# Designing a minibinder for an ArnR1-like winged helix protein

The target was an ArnR1-like winged helix-turn-helix domain-containing protein from Archaeoglobus.

Target sequence: MRKSRMEIIFEILKNVEDGIGAKTRLMYASNLDWRNFSRYISFLEEEGFVVCSGDSYKLTEKGKLLLQKMREVAELFSSQAALKI

Starting binder: DEDEKEFLIALLELLKKLEKEGPNIKEVDEEFDEIEKKNFGSEFFKKLLKIFRDMVREAVLFDEKNGKKESAKSSIMIALEILEYAEDNYFQ

Co-folded model of the target and the binder:
Amino acid sequence: MRKSRMEIIFEILKNVEDGIGAKTRLMYASNLDWRNFSRYISFLEEEGFVVCSGDSYKLTEKGKLLLQKMREVAELFSSQAALKI
Amino acid sequence: DEDEKEFLIALLELLKKLEKEGPNIKEVDEEFDEIEKKNFGSEFFKKLLKIFRDMVREAVLFDEKNGKKESAKSSIMIALEILEYAEDNYFQ
């Protein structure tokens, strides 16, 4: 089953927040192969959502905000769906 | 329902407009205030607008601090993708 781009980004950011910042561990935790992982992690670093320090990725303030807002949207839509049932 | 669909489409169109124009904070607030006036009584859409306004404002503030490096354009594009993803999961 293919994951959307947003699902993949969300999982990567969550794993980094949880302290899984080493490249190999993050790749496996996010269920990505090396090629896809390299593409997503490079994008996130270039846009300033993550920073690599000592072979470990950490969220920047910009990355923390993005993750927080993604969670807020997910919670809002989940609440709306439950109310419609 | 159809009102929810129309509002989400309007928000998507607003985000696309802001991504192209490179607005300042005042222009962002004006656009979001205007769309909010069209949404009578829906707490869901009021909350959704606040989330997206916060995302866009942060992007524009970052560019203002850093001399307009076009970071807001990328951040607004990500906001668009988030909204599109949420819409797909809500209105399937």

Every structure and every effect of a swap described here was predicted by computation rather than measured.

## D1E/F44L/S75G

Modeling suggested that, with D1E/F44L/S75G, the binder lost affinity for the target. On binder helix 3, F44 had rested against target L76, F77 and Q80, and the smaller leucine no longer reached F77. Glycine, a poor helix former, gave up S75's faint touch on target K62, while position 1 still just grazed target K84. The starting design remained the current lead.

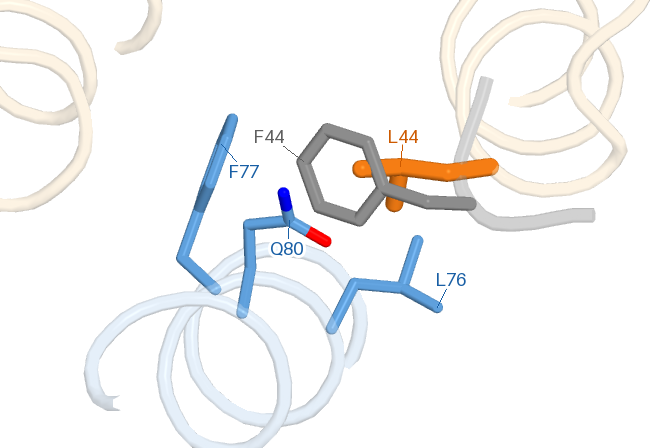
F44L beside target L76, F77 and Q80, with the old side chain gray, the new one orange and target residues blue. These views use one predicted model apiece and draw its polar contacts as dashes; some don't hold up in repeat predictions, and the text doesn't count them.

## D54S/I82F

So, D54S/I82F versus the current lead: the variant was predicted to bind more weakly. Serine reduced the salt bridge and packing against target K69 to a hydrogen bond. On binder helix 4, F82 added target M6 and A74 to isoleucine's partners, M70 and V73. More contacts, then, did not guarantee a better design.

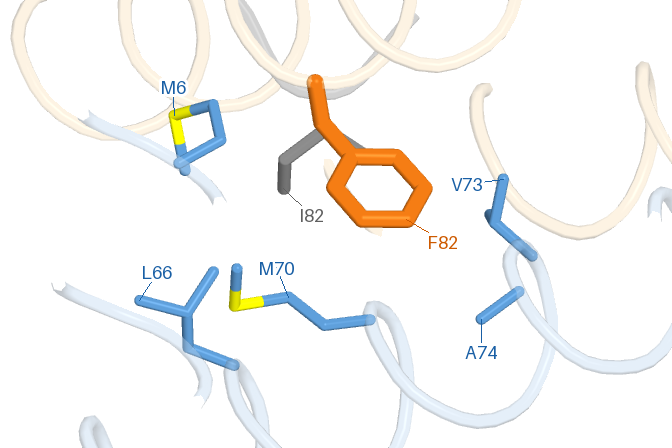
I82F with target M6, L66, M70, V73 and A74.

## F62I/S71L/A86T

Under F62I/S71L/A86T, predicted binding improved. Binder F62 had made no lasting contact, whereas isoleucine settled against target E61, K62 and L65. Nearby, binder D63 and K65 formed salt bridges with target K62 and E61. Leucine dropped S71's hydrogen bond to target K62, and threonine kept A86's contact with target F77. The better fit around position 62 may have helped, but the three swaps were not separated, and all entered the current lead.

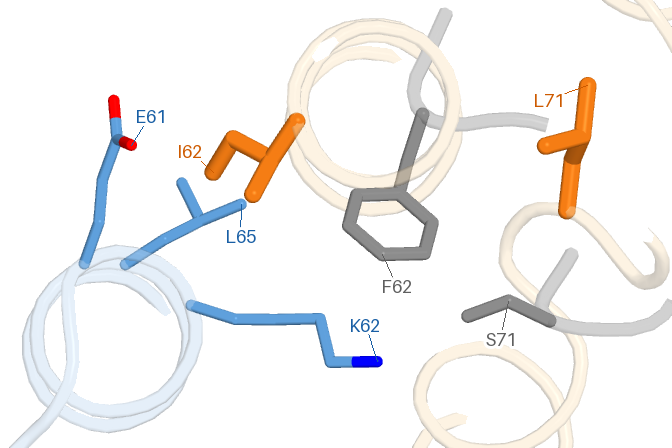
F62I and S71L with target E61, K62 and L65.

## F44K/K65R/I78F

Next came F44K/K65R/I78F, and the computed verdict was roughly neutral. Lysine at 44 still lay against target L76 and F77, presumably through its carbon chain, but lost Q80. Arginine preserved the salt bridge to target E61. F78 extended isoleucine's contacts with target F43, F49 and L66 to M6 and I9. Gains and losses may have cancelled, and the current lead stayed.

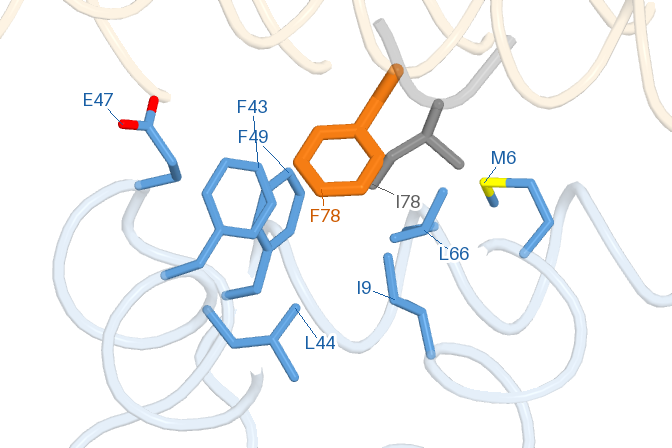
I78F with target M6, I9, F43, L44, E47, F49 and L66.

## F44W/I62V/S75D

Modeling suggested that F44W/I62V/S75D cost the binder much of its affinity. No reliable complex emerged, so we can only reason from the old contacts. Tryptophan added bulk where F44 met target L76, F77 and Q80, valine shortened the side chain facing target L65, and aspartate brought charge near target F49. Any of these could have mattered.

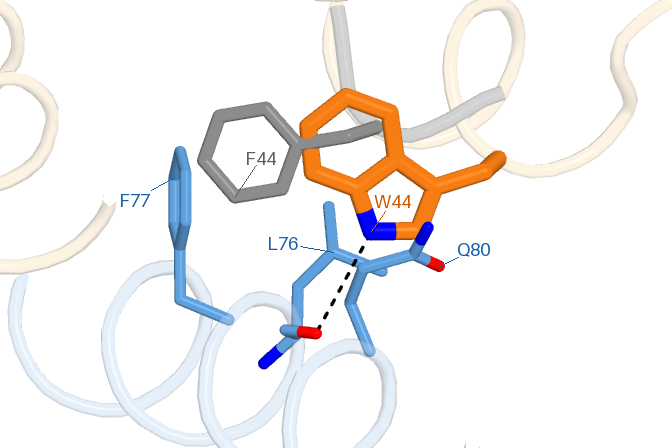
F44W with target L76, F77 and Q80.

## K47A/L48F/A59K

How did K47A/L48F/A59K compare with the current lead? It was predicted to bind far more weakly, and its placement was uncertain. Binder K47 and L48 had both leaned on target L76, so trimming one and enlarging the other may have spoiled that fit. Lysine also put a charge where A59 had brushed the target's hydrophobic L65.

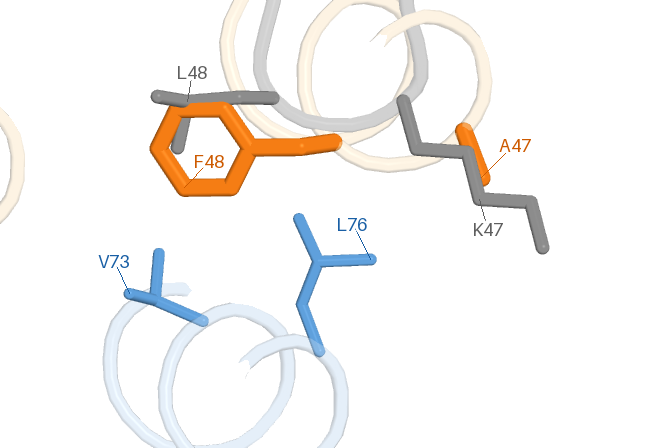
L48F and K47A with target V73 and L76, the variant superimposed on the earlier design's pose.

## I51H/D54E/S75W

With I51H/D54E/S75W, predicted binding was severely impaired, leaving no dependable pose. Binder I51 had nestled against target K69, E72 and V73, a spot that may suit polar histidine poorly. Glutamate lengthened the acid that had paired with target K69, and tryptophan may have crowded target F49 and K62, which S75 had only skimmed.

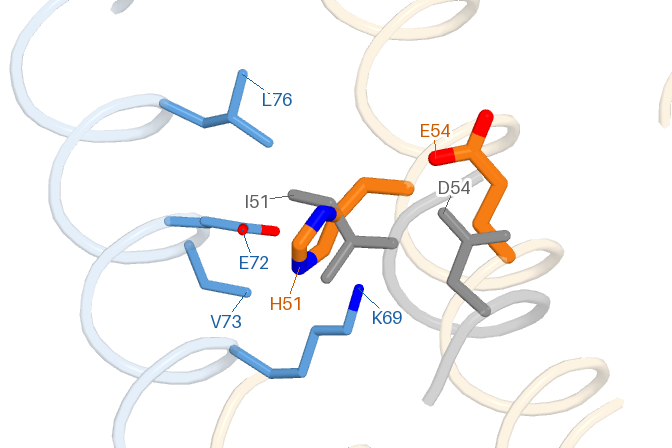
I51H and D54E with target K69, E72, V73 and L76.

## E21M/A59M

For E21M/A59M, the computed verdict was a large gain. Where A59 had hardly reached target L65, methionine lay against target F49, K62 and L65. A flexible, nonpolar chain plausibly filled space that alanine left empty. Position 21, on binder helix 1, made no steady contact before or after, although an indirect contribution could not be excluded. Both swaps joined the current lead.

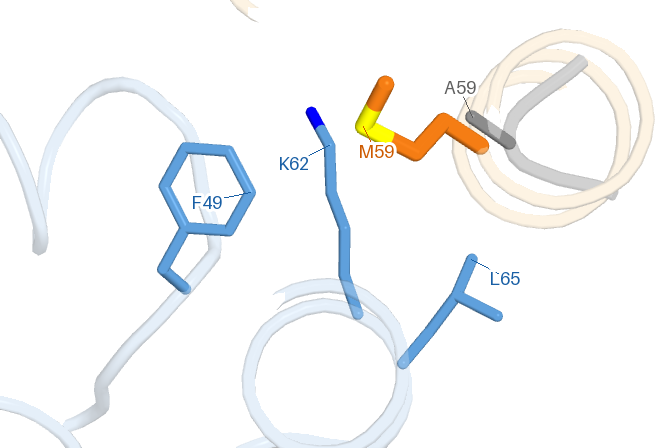
A59M with target F49, K62 and L65.

## L48Q/D54S/D63N

Modeling suggested a steep loss of affinity upon L48Q/D54S/D63N, and the binder could not be placed with confidence. Glutamine put a polar group where L48 had met target V73, L76 and F77. The other swaps removed the charges paired with target K69 and K62. Hydrophobic packing and charge pairing may therefore have suffered together.

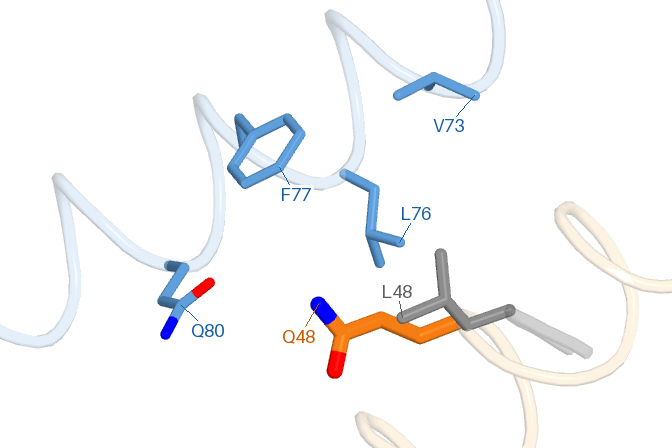
L48Q with target V73, L76, F77 and Q80.

## I51L/E81S/Y85F

So, I51L/E81S/Y85F against the current lead: weaker predicted binding. Leucine kept I51's contacts with target E72, V73 and L76. Serine still touched target M6 but lost E81's salt bridge to R5. Phenylalanine stayed on target M6 and E7 and gained S4, but lacked Y85's hydrogen bond to E7. These polar losses may have contributed, as may that of binder D54's salt bridge.

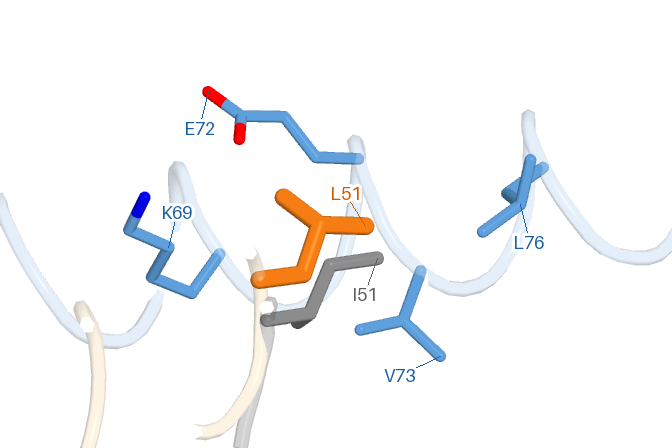
I51L with target K69, E72, V73 and L76.

## F44W/L48K

Under F44W/L48K, predicted binding was heavily impaired. Despite its size, tryptophan only grazed target L76, giving up F44's contacts with F77 and Q80. Lysine at 48 kept target L76 and F77 but lost V73, and brought a charge to that oily patch. Poorer coverage of the patch was a likely explanation, though neither swap was tested alone.

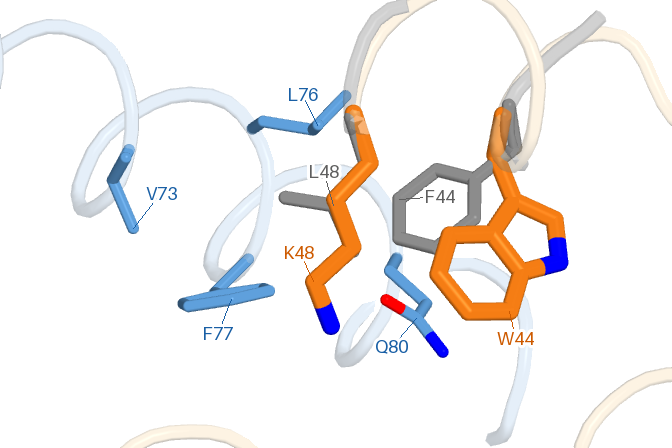
L48K and F44W with target V73, L76, F77 and Q80.

## I78F/Y85K

On I78F/Y85K, the computed verdict was a loss. F78 again added target M6 and I9 to its contacts. Lysine at 85 touched target S4 and M6 but lost both tyrosine's packing and its hydrogen bond with E7. Since I78F had appeared in a neutral trial, suspicion fell more on Y85K, without proof.

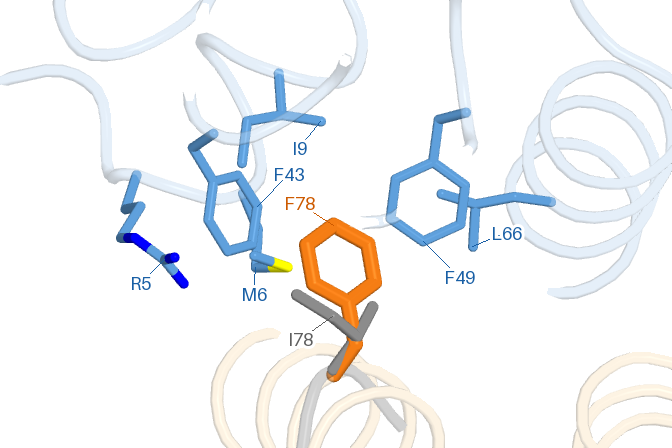
I78F with target R5, M6, I9, F43, F49 and L66.

## F44Y/L71F/E81Q

Modeling suggested that affinity fell with F44Y/L71F/E81Q. Y44 kept target L76, F77 and Q80, and F71 rested on target E47 as leucine had. Glutamine turned the salt bridge with target R5 into a hydrogen bond, and binder M59 slipped off target F49. As with E81S, losing the acid accompanied a setback, hinting that its charge mattered.

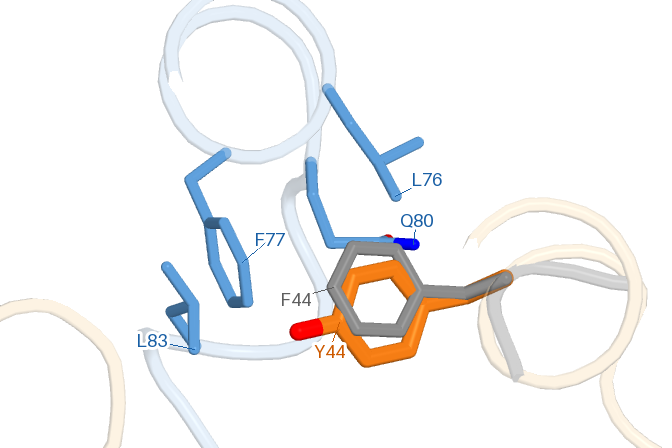
F44Y with target L76, F77, Q80 and L83.

## E58D/I82E/Y85P

Set against the current lead, E58D/I82E/Y85P was predicted to bind much more weakly, with no credible pose. Glutamate placed a charge where I82 had met target M6 and M70. Proline removed the ring facing target M6 and E7 and probably disturbed binder helix 4. Aspartate shortened the side chain that had reached target L65.

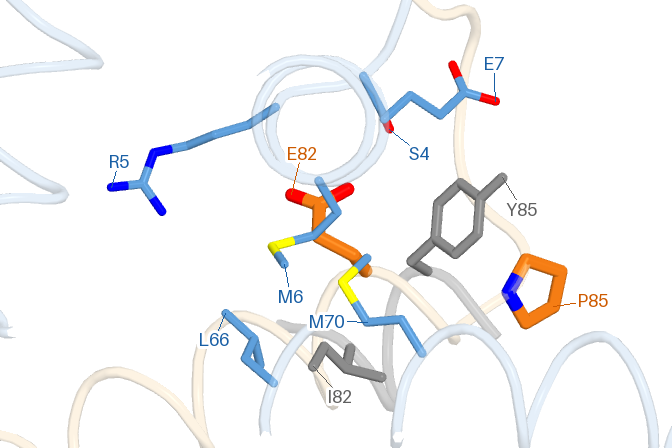
I82E and Y85P with target S4, R5, M6, E7, L66 and M70, the variant overlaid on the earlier design's pose.

## D54Y/M55L

With D54Y/M55L, predicted binding was essentially preserved. Tyrosine traded the salt bridge with target K69 for packing against L65 and K69. Where M55 had touched only target K69, leucine also reached L65 and L66. The salt bridge thus seemed dispensable, perhaps because extra packing compensated. The current lead was unchanged.

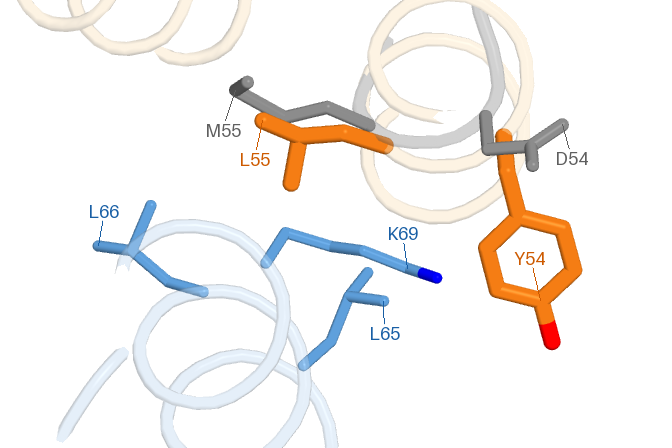
M55L and D54Y with target L65, L66 and K69.

## F44I/N89K/Y90F

For F44I/N89K/Y90F, the computed verdict was about even. Isoleucine kept F44's contacts with target L76, F77 and Q80, and F90 matched tyrosine on target V73, A74 and F77. Position 89 still scarcely touched target E7. Neither the ring at 44 nor the hydroxyl at 90 appeared essential, but these swaps were not carried forward.

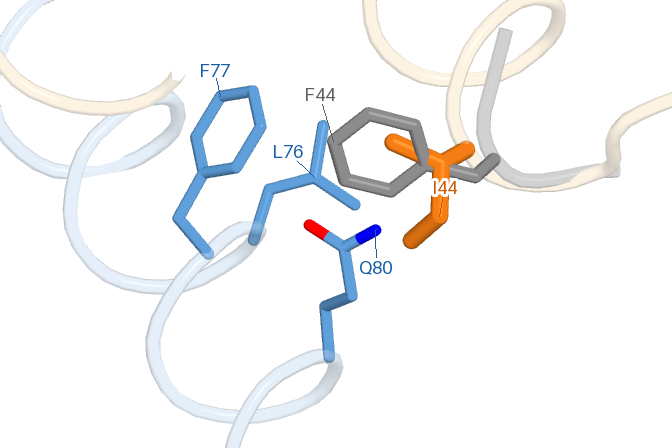
F44I with target L76, F77 and Q80.

## M55L/E58N/I82F

Modeling suggested that, with M55L/E58N/I82F, the binder gained affinity. L55 again spanned target L65, L66 and K69, while asparagine kept E58's contact with L65. F82 left target M6, kept M70 and added F10, K69 and V73. Binder Y85 also gained target F10, though it lost its hydrogen bond to E7. Earlier, M55L had featured in a neutral trial and I82F in a loss, so the benefit may have depended on the combination. All three swaps entered the current lead.

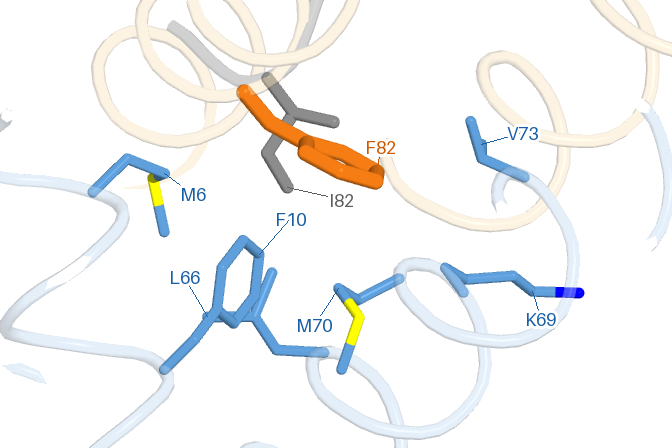
I82F with target M6, F10, L66, K69, M70 and V73.

## The design and its lessons

That variant was the overall best, predicted to bind far better than the start, with a confidently modeled interface. It carried E21M/M55L/E58N/A59M/F62I/S71L/I82F/A86T.

Final binder: DEDEKEFLIALLELLKKLEKMGPNIKEVDEEFDEIEKKNFGSEFFKKLLKIFRDLVRNMVLIDEKNGKKELAKSSIMIALEFLEYTEDNYFQ

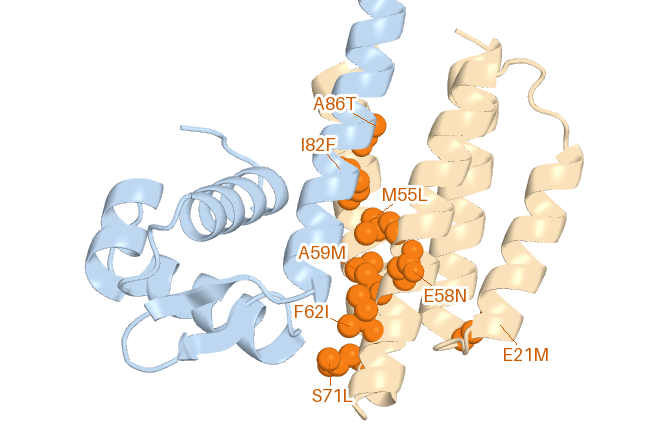
The final complex, with the target pale blue, the binder pale orange and side chains that differ from the start shown as orange spheres.

So what did this target want? The predictions favored broad hydrophobic coverage from binder helices 3 and 4, bearing in mind that swaps were always tested in groups. On helix 3, that meant F44, L48 and I51 over the target patch of V73, L76 and F77, then L55, M59 and I62 along target F49, K62, L65 and L66. Position 44 tolerated isoleucine or lysine in some combinations, whereas every variant replacing L48 fared far worse.

On helix 4, the favored design set I78 against target F43, F49 and L66, with aromatic rings at 82, 85 and 90 covering target M6, F10, M70, V73 and F77. Binder acids complemented this packing: E81 with target R5, D63 with K62 and, less indispensably, D54 with K69.

The predictions argued against tryptophan at binder position 44, polar or charged side chains at 48, 51 and 82, bulk or charge at 75, and giving up the acid at 81 or the tyrosine at 85, especially for a helix-breaking proline.